The target is the protein component of ribonuclease P, the enzyme that trims precursor tRNAs, from a Deltaproteobacteria bacterium. The site combines beta strands, neighboring helices and loops, and a proline-rich tail. The binder is a nanobody, numbered sequentially rather than by an antibody scheme. All structures and binding effects here, however plausible, are computed rather than measured.

Target: MKGKEGSSFSKEERLLRPEDFTRVRKSGKRLSTRSFNLYLLQNGLGTRRLGIAVSAKTGGAVKRNRIKRLLREFFRQNKALFPDSTDVFISVKTLEHAAGLKCVEEELKKALGPPGPASG

Starting nanobody: QVQLVESGGGLVQAGGSLRLSCAASGRTSSNQDMGWFRQAPGKERESVAAIYPSLDWTHYADSVKGRFTISRDNSKNTVYLQMNSLKPEDTAVYYCAAEDPDNPKGLGDFAYWGQGTQVTVSS

Backbone model:
Amino acid sequence: MKGKEGSSFSKEERLLRPEDFTRVRKSGKRLSTRSFNLYLLQNGLGTRRLGIAVSAKTGGAVKRNRIKRLLREFFRQNKALFPDSTDVFISVKTLEHAAGLKCVEEELKKALGPPGPASG
Amino acid sequence: QVQLVESGGGLVQAGGSLRLSCAASGRTSSNQDMGWFRQAPGKERESVAAIYPSLDWTHYADSVKGRFTISRDNSKNTVYLQMNSLKPEDTAVYYCAAEDPDNPKGLGDFAYWGQGTQVTVSS
């Protein structure tokens, strides 16, 4: 019953359990962008789930909380870009290029968006 | 490295059907993401369909939804594109593409490409 496309980010859409986090990181498909590593794993649950990790070495608590808010906002507004029934774990590599929502959106839309024209 | 060979193109009347095949050889896996792209004269190459085995997920361009079906033979490294209800607008060179499984940058990021097969749909 979790087919709703909206701007909410419910408890059922959160990837919180340590064993789920480990499974997605170890077994998932890894996509790497300038600022993020994304790990994707089909879950069979009928819902998309998002987990976020930002290590203390990336920046101070205010900056870390800000990037988490930006990533949650991206997920809320762009659920259709995420494959159905998929766990997505996002590990933040750096805050250097993720200054605001526009930058976060640009990187993640390229990583999650439909196939585009081939380069070359 | 991966080699991709497309086949099944040709000339067909509008409303007709064709089935394209893409045989992959070299460094391949059953979990490798693959897709079909096309390029019409004077236009940029565009995505048609993609199959993501590790995610049990497929994607189609809006212009082909309901008419084209991408599929994979589980026993082979072969991907198919079944094209039904063809229109003159579908005329293009069709390319098979495959991801580099060691360095994927996005769901639409394909590193290996075939030489293409021509599909011509006459009115």

## Round 1: Two loops

Problem: What do Y52->S in the binder's CDR2 and G106->D in its CDR3 do together?

Solution: The modelled interface deteriorates sharply. Y52 only grazed target P115, and G106 lay near target L31, K110 and A111. The variant has no reliable pose, and neither edit can be blamed individually.

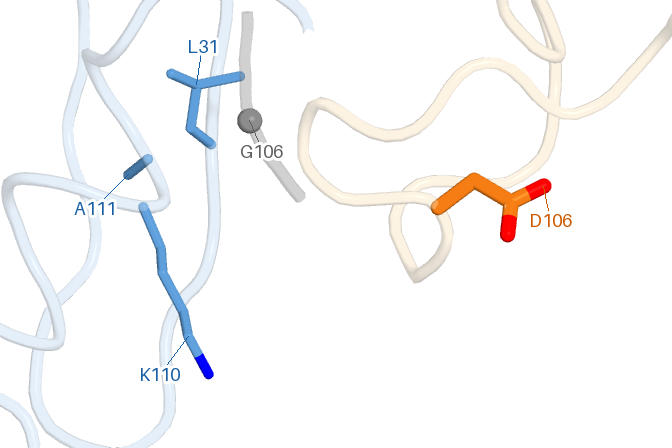
G106->D on the earlier pose near L31, K110 and A111, with the old side chain gray, the new one orange and target residues blue. Each close-up shows one of several predicted models, with close polar atoms joined by dashes; a bond that most other predictions lack is treated as absent in the text.

## Round 2: Position 50

Problem: How does A50->F in CDR2 fare?

Solution: Predicted binding is essentially unchanged. The ring packs against target P115, which alanine hardly reached, but binder R45 loses target A118. Gains and losses may cancel, and the edit is not kept.

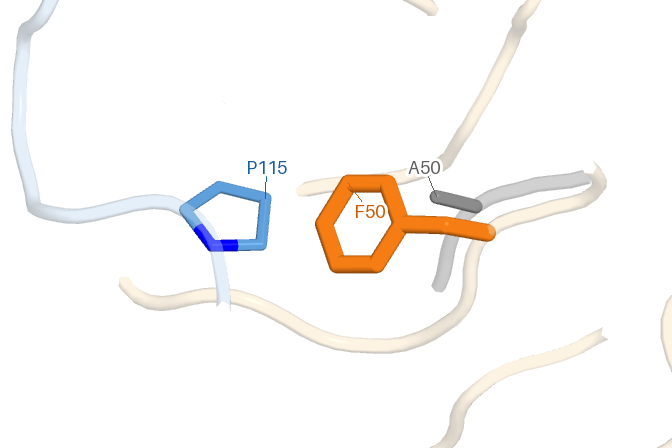
A50->F beside target P115.

## Round 3: Position 107

Problem: What follows from L107->Q in CDR3?

Solution: It is expected to reduce affinity greatly. Leucine packed against target K29, L31 and P83, with a backbone hydrogen bond to A111. No dependable pose emerges with glutamine, whose polar amide probably suits this largely nonpolar patch poorly.

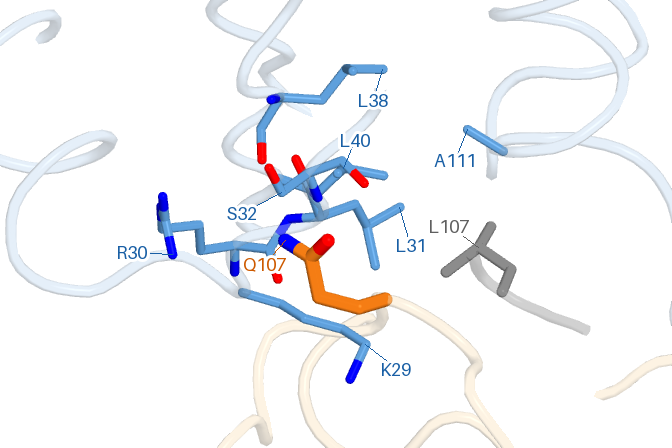
L107->Q on the earlier pose, near target K29, L31 and L40.

## Round 4: Position 108

Problem: What about G108->I in CDR3?

Solution: This is computed to be highly unfavorable, with no convincing pose. Glycine skimmed target G113 and P115, so a branched side chain may crowd the tail or restrict the binder's loop.

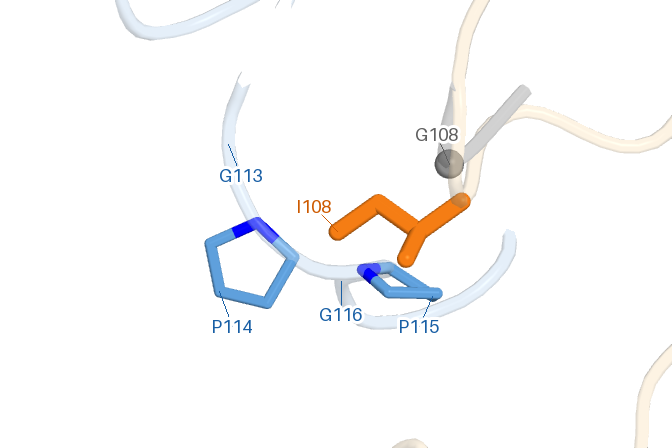
G108->I on the earlier pose, beside target G113 to G116.

## Round 5: Serine in CDR3

Problem: What is the effect of L107->S?

Solution: It is predicted to diminish binding severely. The pose becomes uncertain, plausibly because small, polar serine cannot replace leucine's packing against target K29, L31 and P83.

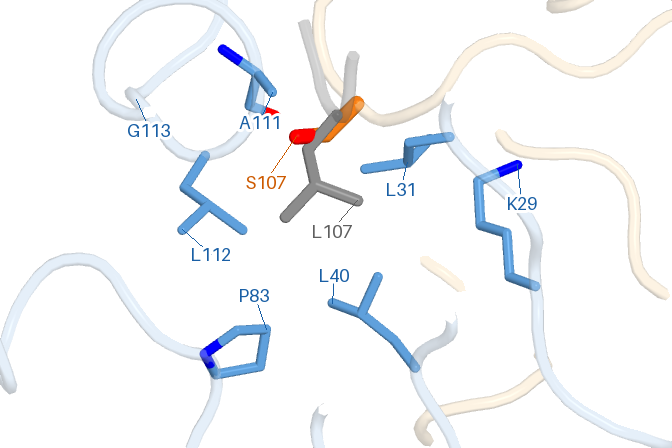
L107->S on the earlier pose, near target K29, L31 and P83.

## Round 6: Position 105

Problem: How does K105->N in CDR3 compare?

Solution: The modelled interface deteriorates, and no trustworthy pose remains. Lysine only brushed target L31, S32 and A111, so its contacts do not explain the loss.

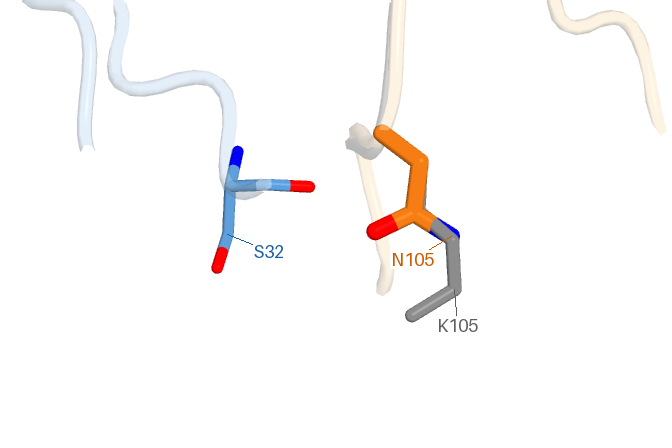
K105->N near target S32.

## Round 7: Related side chains

Problem: What happens when Y52->F in CDR2 accompanies L107->I in CDR3?

Solution: The pair is expected to reduce affinity, and the pose is uncertain. One edit removes a hydroxyl near target P115; the other moves a branch point in the side chain that packed against target L31. Shape may matter at 107, but the effects cannot be separated.

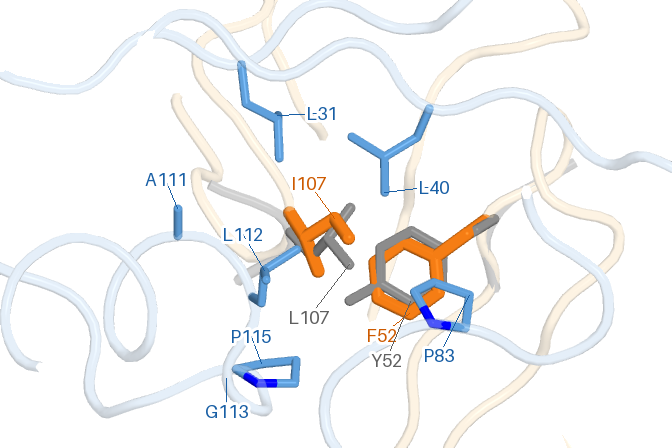
Y52->F and L107->I on the earlier pose, near target L31, P83 and P115.

## Round 8: Proline in CDR3

Problem: Where does L107->P lead?

Solution: Predicted binding falls steeply, leaving no credible pose. Proline lacks leucine's reach and has no backbone NH, so it could disrupt both the packing and the backbone pairing with target A111. The starting nanobody remains the best design so far.

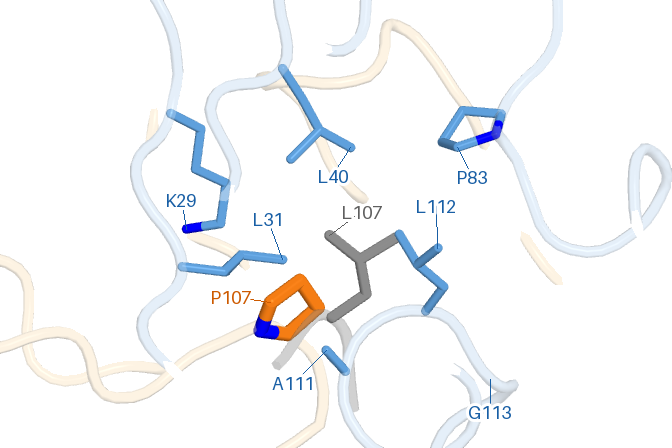
L107->P on the earlier pose, near target L31, P83 and A111.

## Round 9: Position 99

Problem: What does E99->Q in CDR3 change?

Solution: The modelled interface improves greatly, making this the best design so far. A salt bridge to target K29 becomes a hydrogen bond, and the pose shifts. Binder F37 moves from target P115 to P117, S47 gains target P114, and L55 gains target L41, while binder R45 and L107 lose A118 and P83, respectively.

Binder D33 also pairs with K29, so a second acid may have been unnecessary, with the neutral amide allowing a better overall fit.

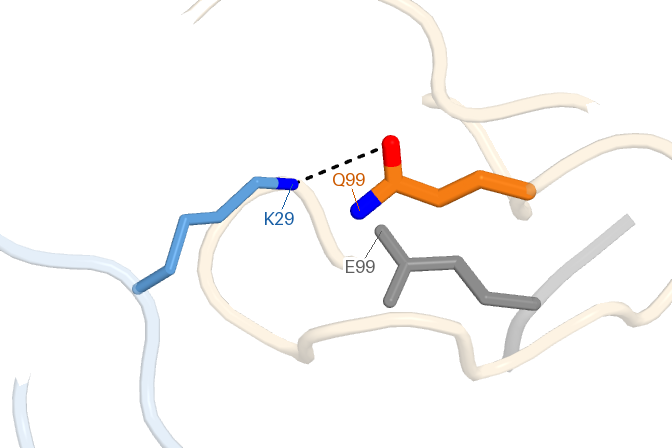
E99->Q beside target K29.

## Round 10: Position 106

Problem: With Q99 in place, how does G106->R in CDR3 fare?

Solution: It is computed to be strongly unfavorable. Glycine's backbone formed a hydrogen bond with target K29. Arginine instead bonds to the backbone of target K110 and P114 and packs on A111. The pose shifts and binder L55 loses K29, suggesting that the new contacts come at the expense of a better arrangement.

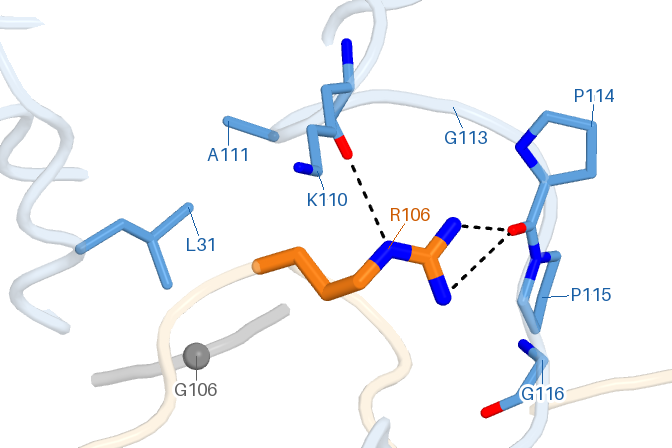
G106->R near target K110, A111 and P114, with the old binder laid onto the new pose.

## Round 11: Position 54

Problem: What comes of S54->W in CDR2?

Solution: A large drop in affinity is expected, and the variant finds no reliable pose. Serine made only glancing contact with target K29 and Q42, and there may be too little room for tryptophan.

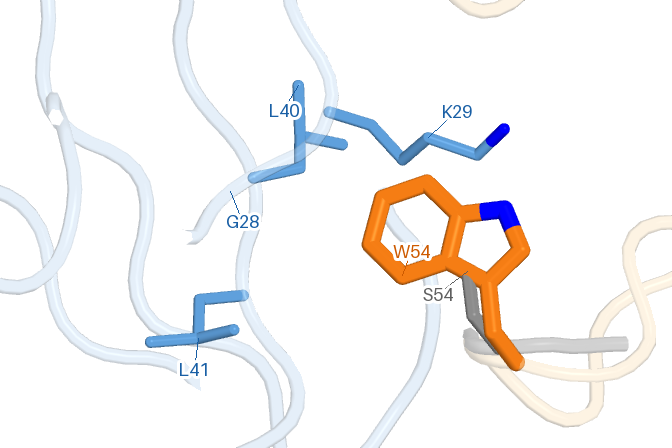
S54->W on the earlier pose, near target K29, L40 and L41.

## Round 12: Histidine in CDR3

Problem: How does G108->H affect the design?

Solution: It is predicted to diminish binding. Where glycine grazed target P115, histidine packs on G113 and P114 and hydrogen-bonds to the L112 backbone. However, the pose shifts and the three packing contacts gained in round 9 disappear. As with isoleucine, added bulk here seems hard to accommodate.

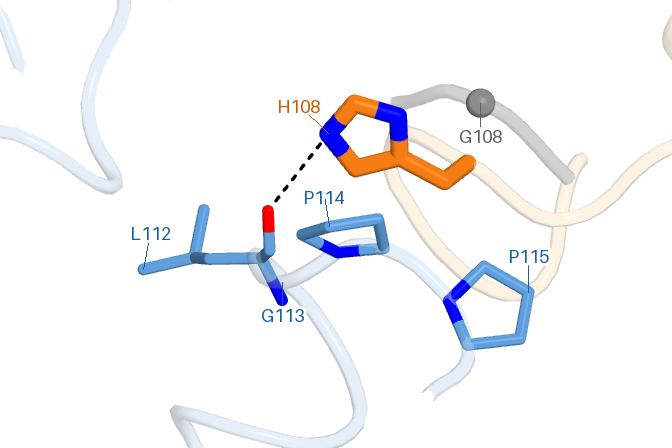
G108->H beside target L112 to P115, with the old binder laid onto the new pose.

## Round 13: Positions 54 and 105

Problem: What do S54->D in CDR2 and K105->Y in CDR3 do together?

Solution: The modelled interface deteriorates badly, with no dependable pose. S54 had little contact, whereas K105 had hydrogen-bonded to the backbone of target K26 and paired backbone to backbone with R30. Losing those bonds could matter, but either edit may be responsible.

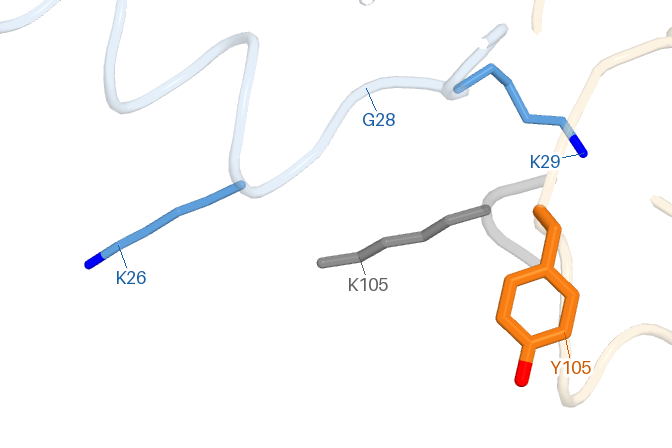
K105->Y on the earlier pose, near target K26, G28 and K29.

## Round 14: Positions 50 and 106

Problem: What happens when A50->F in CDR2 joins G106->E in CDR3?

Solution: The pair is predicted to boost binding, and both edits join Q99 in the best design so far. F50 extends alanine's packing on target P115 to P114, which binder S47 no longer packs against. E106 replaces glycine's backbone bond to target K29 with packing and a salt bridge to R30.

Aromatic rings suit prolines, and acids suit arginine. Neither edit is tested alone in this pose, so the gain belongs to the pair.

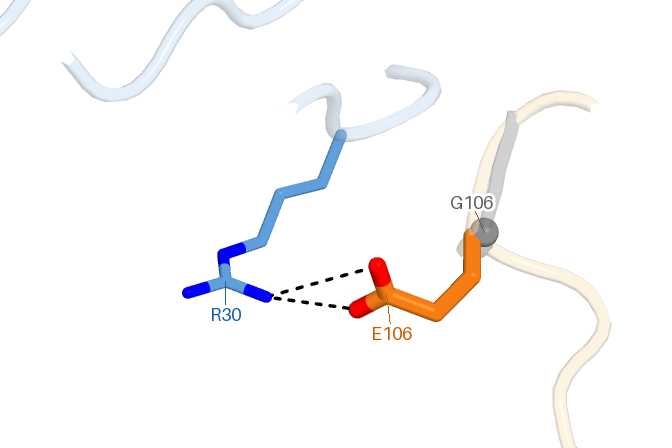
G106->E beside target R30.

## Round 15: Position 33

Problem: What is the result of D33->G in CDR1?

Solution: It is expected to reduce affinity drastically. The salt bridge to target K29 is removed and no convincing pose remains. With position 99 now neutral, this acid probably anchors the lysine, though glycine may also loosen the loop.

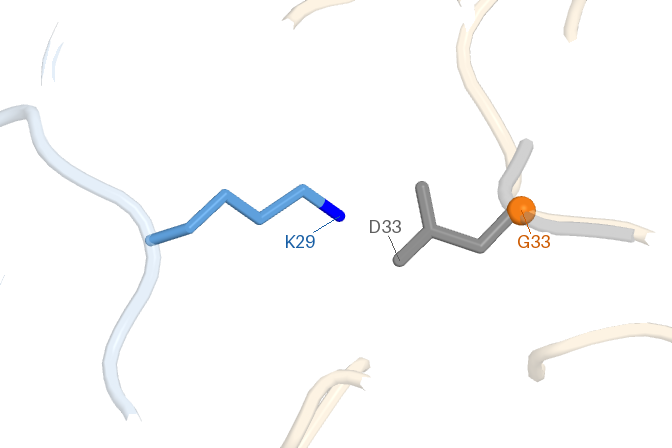
D33->G on the earlier pose, beside target K29.

## Round 16: Threonine in CDR3

Problem: What difference does E106->T make?

Solution: Computed binding holds about level, and E106 stays. Threonine gives up the salt bridge and scarcely reaches target R30. That bridge therefore appears dispensable, a reason not to credit it with the gain in round 14.

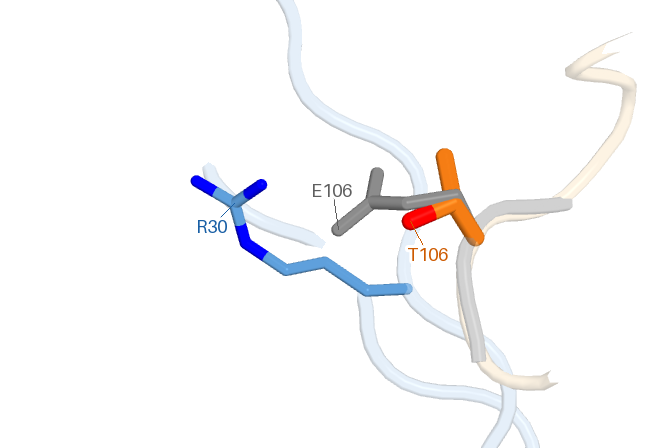
E106->T beside target R30.

## Round 17: Position 55

Problem: How does L55->V in CDR2 turn out?

Solution: It is computed to be very unfavorable. Leucine packed against target K29, L40, L41 and P83, with a backbone hydrogen bond to Q42. Valine retains only L40 and P83. It is probably too short, and new contacts elsewhere do not compensate.

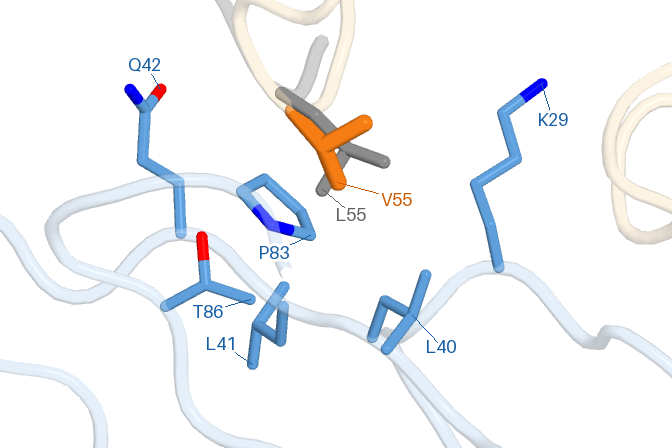
L55->V among target K29, L40, L41, Q42 and P83.

## Round 18: Position 59

Problem: What does H59->I in CDR2 do?

Solution: It is expected to enhance affinity, and the edit is kept. Isoleucine preserves histidine's packing on target G113 and P114 but drops its hydrogen bond to the L112 backbone. A nonpolar side chain may suit this stretch better, although the contacts alone do not explain the gain.

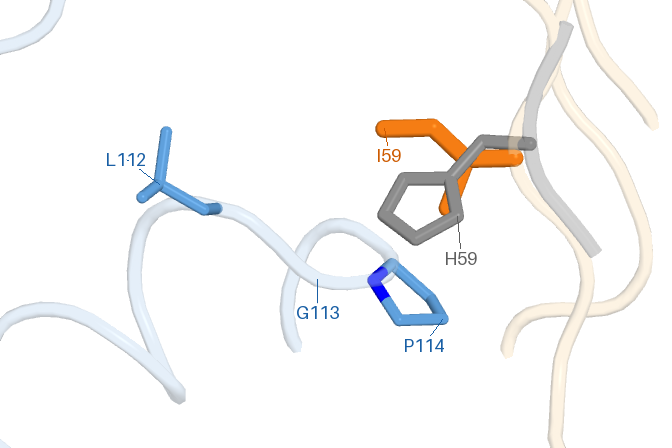
H59->I beside target L112, G113 and P114.

## What the target wants

The best design overall carries A50->F, H59->I, E99->Q and G106->E. It has a confidently modelled interface and is predicted to bind far better than the starting nanobody.

Final nanobody: QVQLVESGGGLVQAGGSLRLSCAASGRTSSNQDMGWFRQAPGKERESVAFIYPSLDWTIYADSVKGRFTISRDNSKNTVYLQMNSLKPEDTAVYYCAAQDPDNPKELGDFAYWGQGTQVTVSS

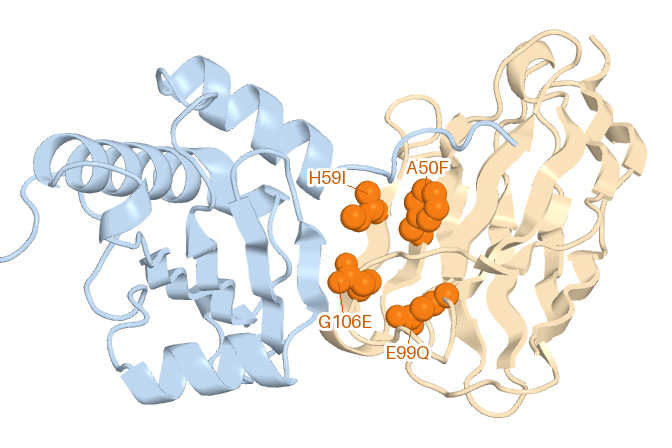
The final complex, with the target pale blue, the binder pale orange and side chains that differ from the start as orange spheres.

Around target K29, the predictions favor an acid at binder position 33 and neutral glutamine at 99. They favor leucine at binder 55, reaching target L40, L41 and P83, and at 107, against target K29 and L31. Binder K105 and L107 pair with the backbone of target R30, while position 106 accepts glutamate or threonine.

Along the target's G113 to P115 tail, the favored design presents nonpolar side chains: binder I59, F50 and the untested F110. The predictions argue against shortening L55, putting polar residues or proline at 107, replacing K105, introducing arginine at 106 or tryptophan at 54, and adding bulk at G108. Extra contacts are not enough when they displace the nanobody from its preferred modelled pose.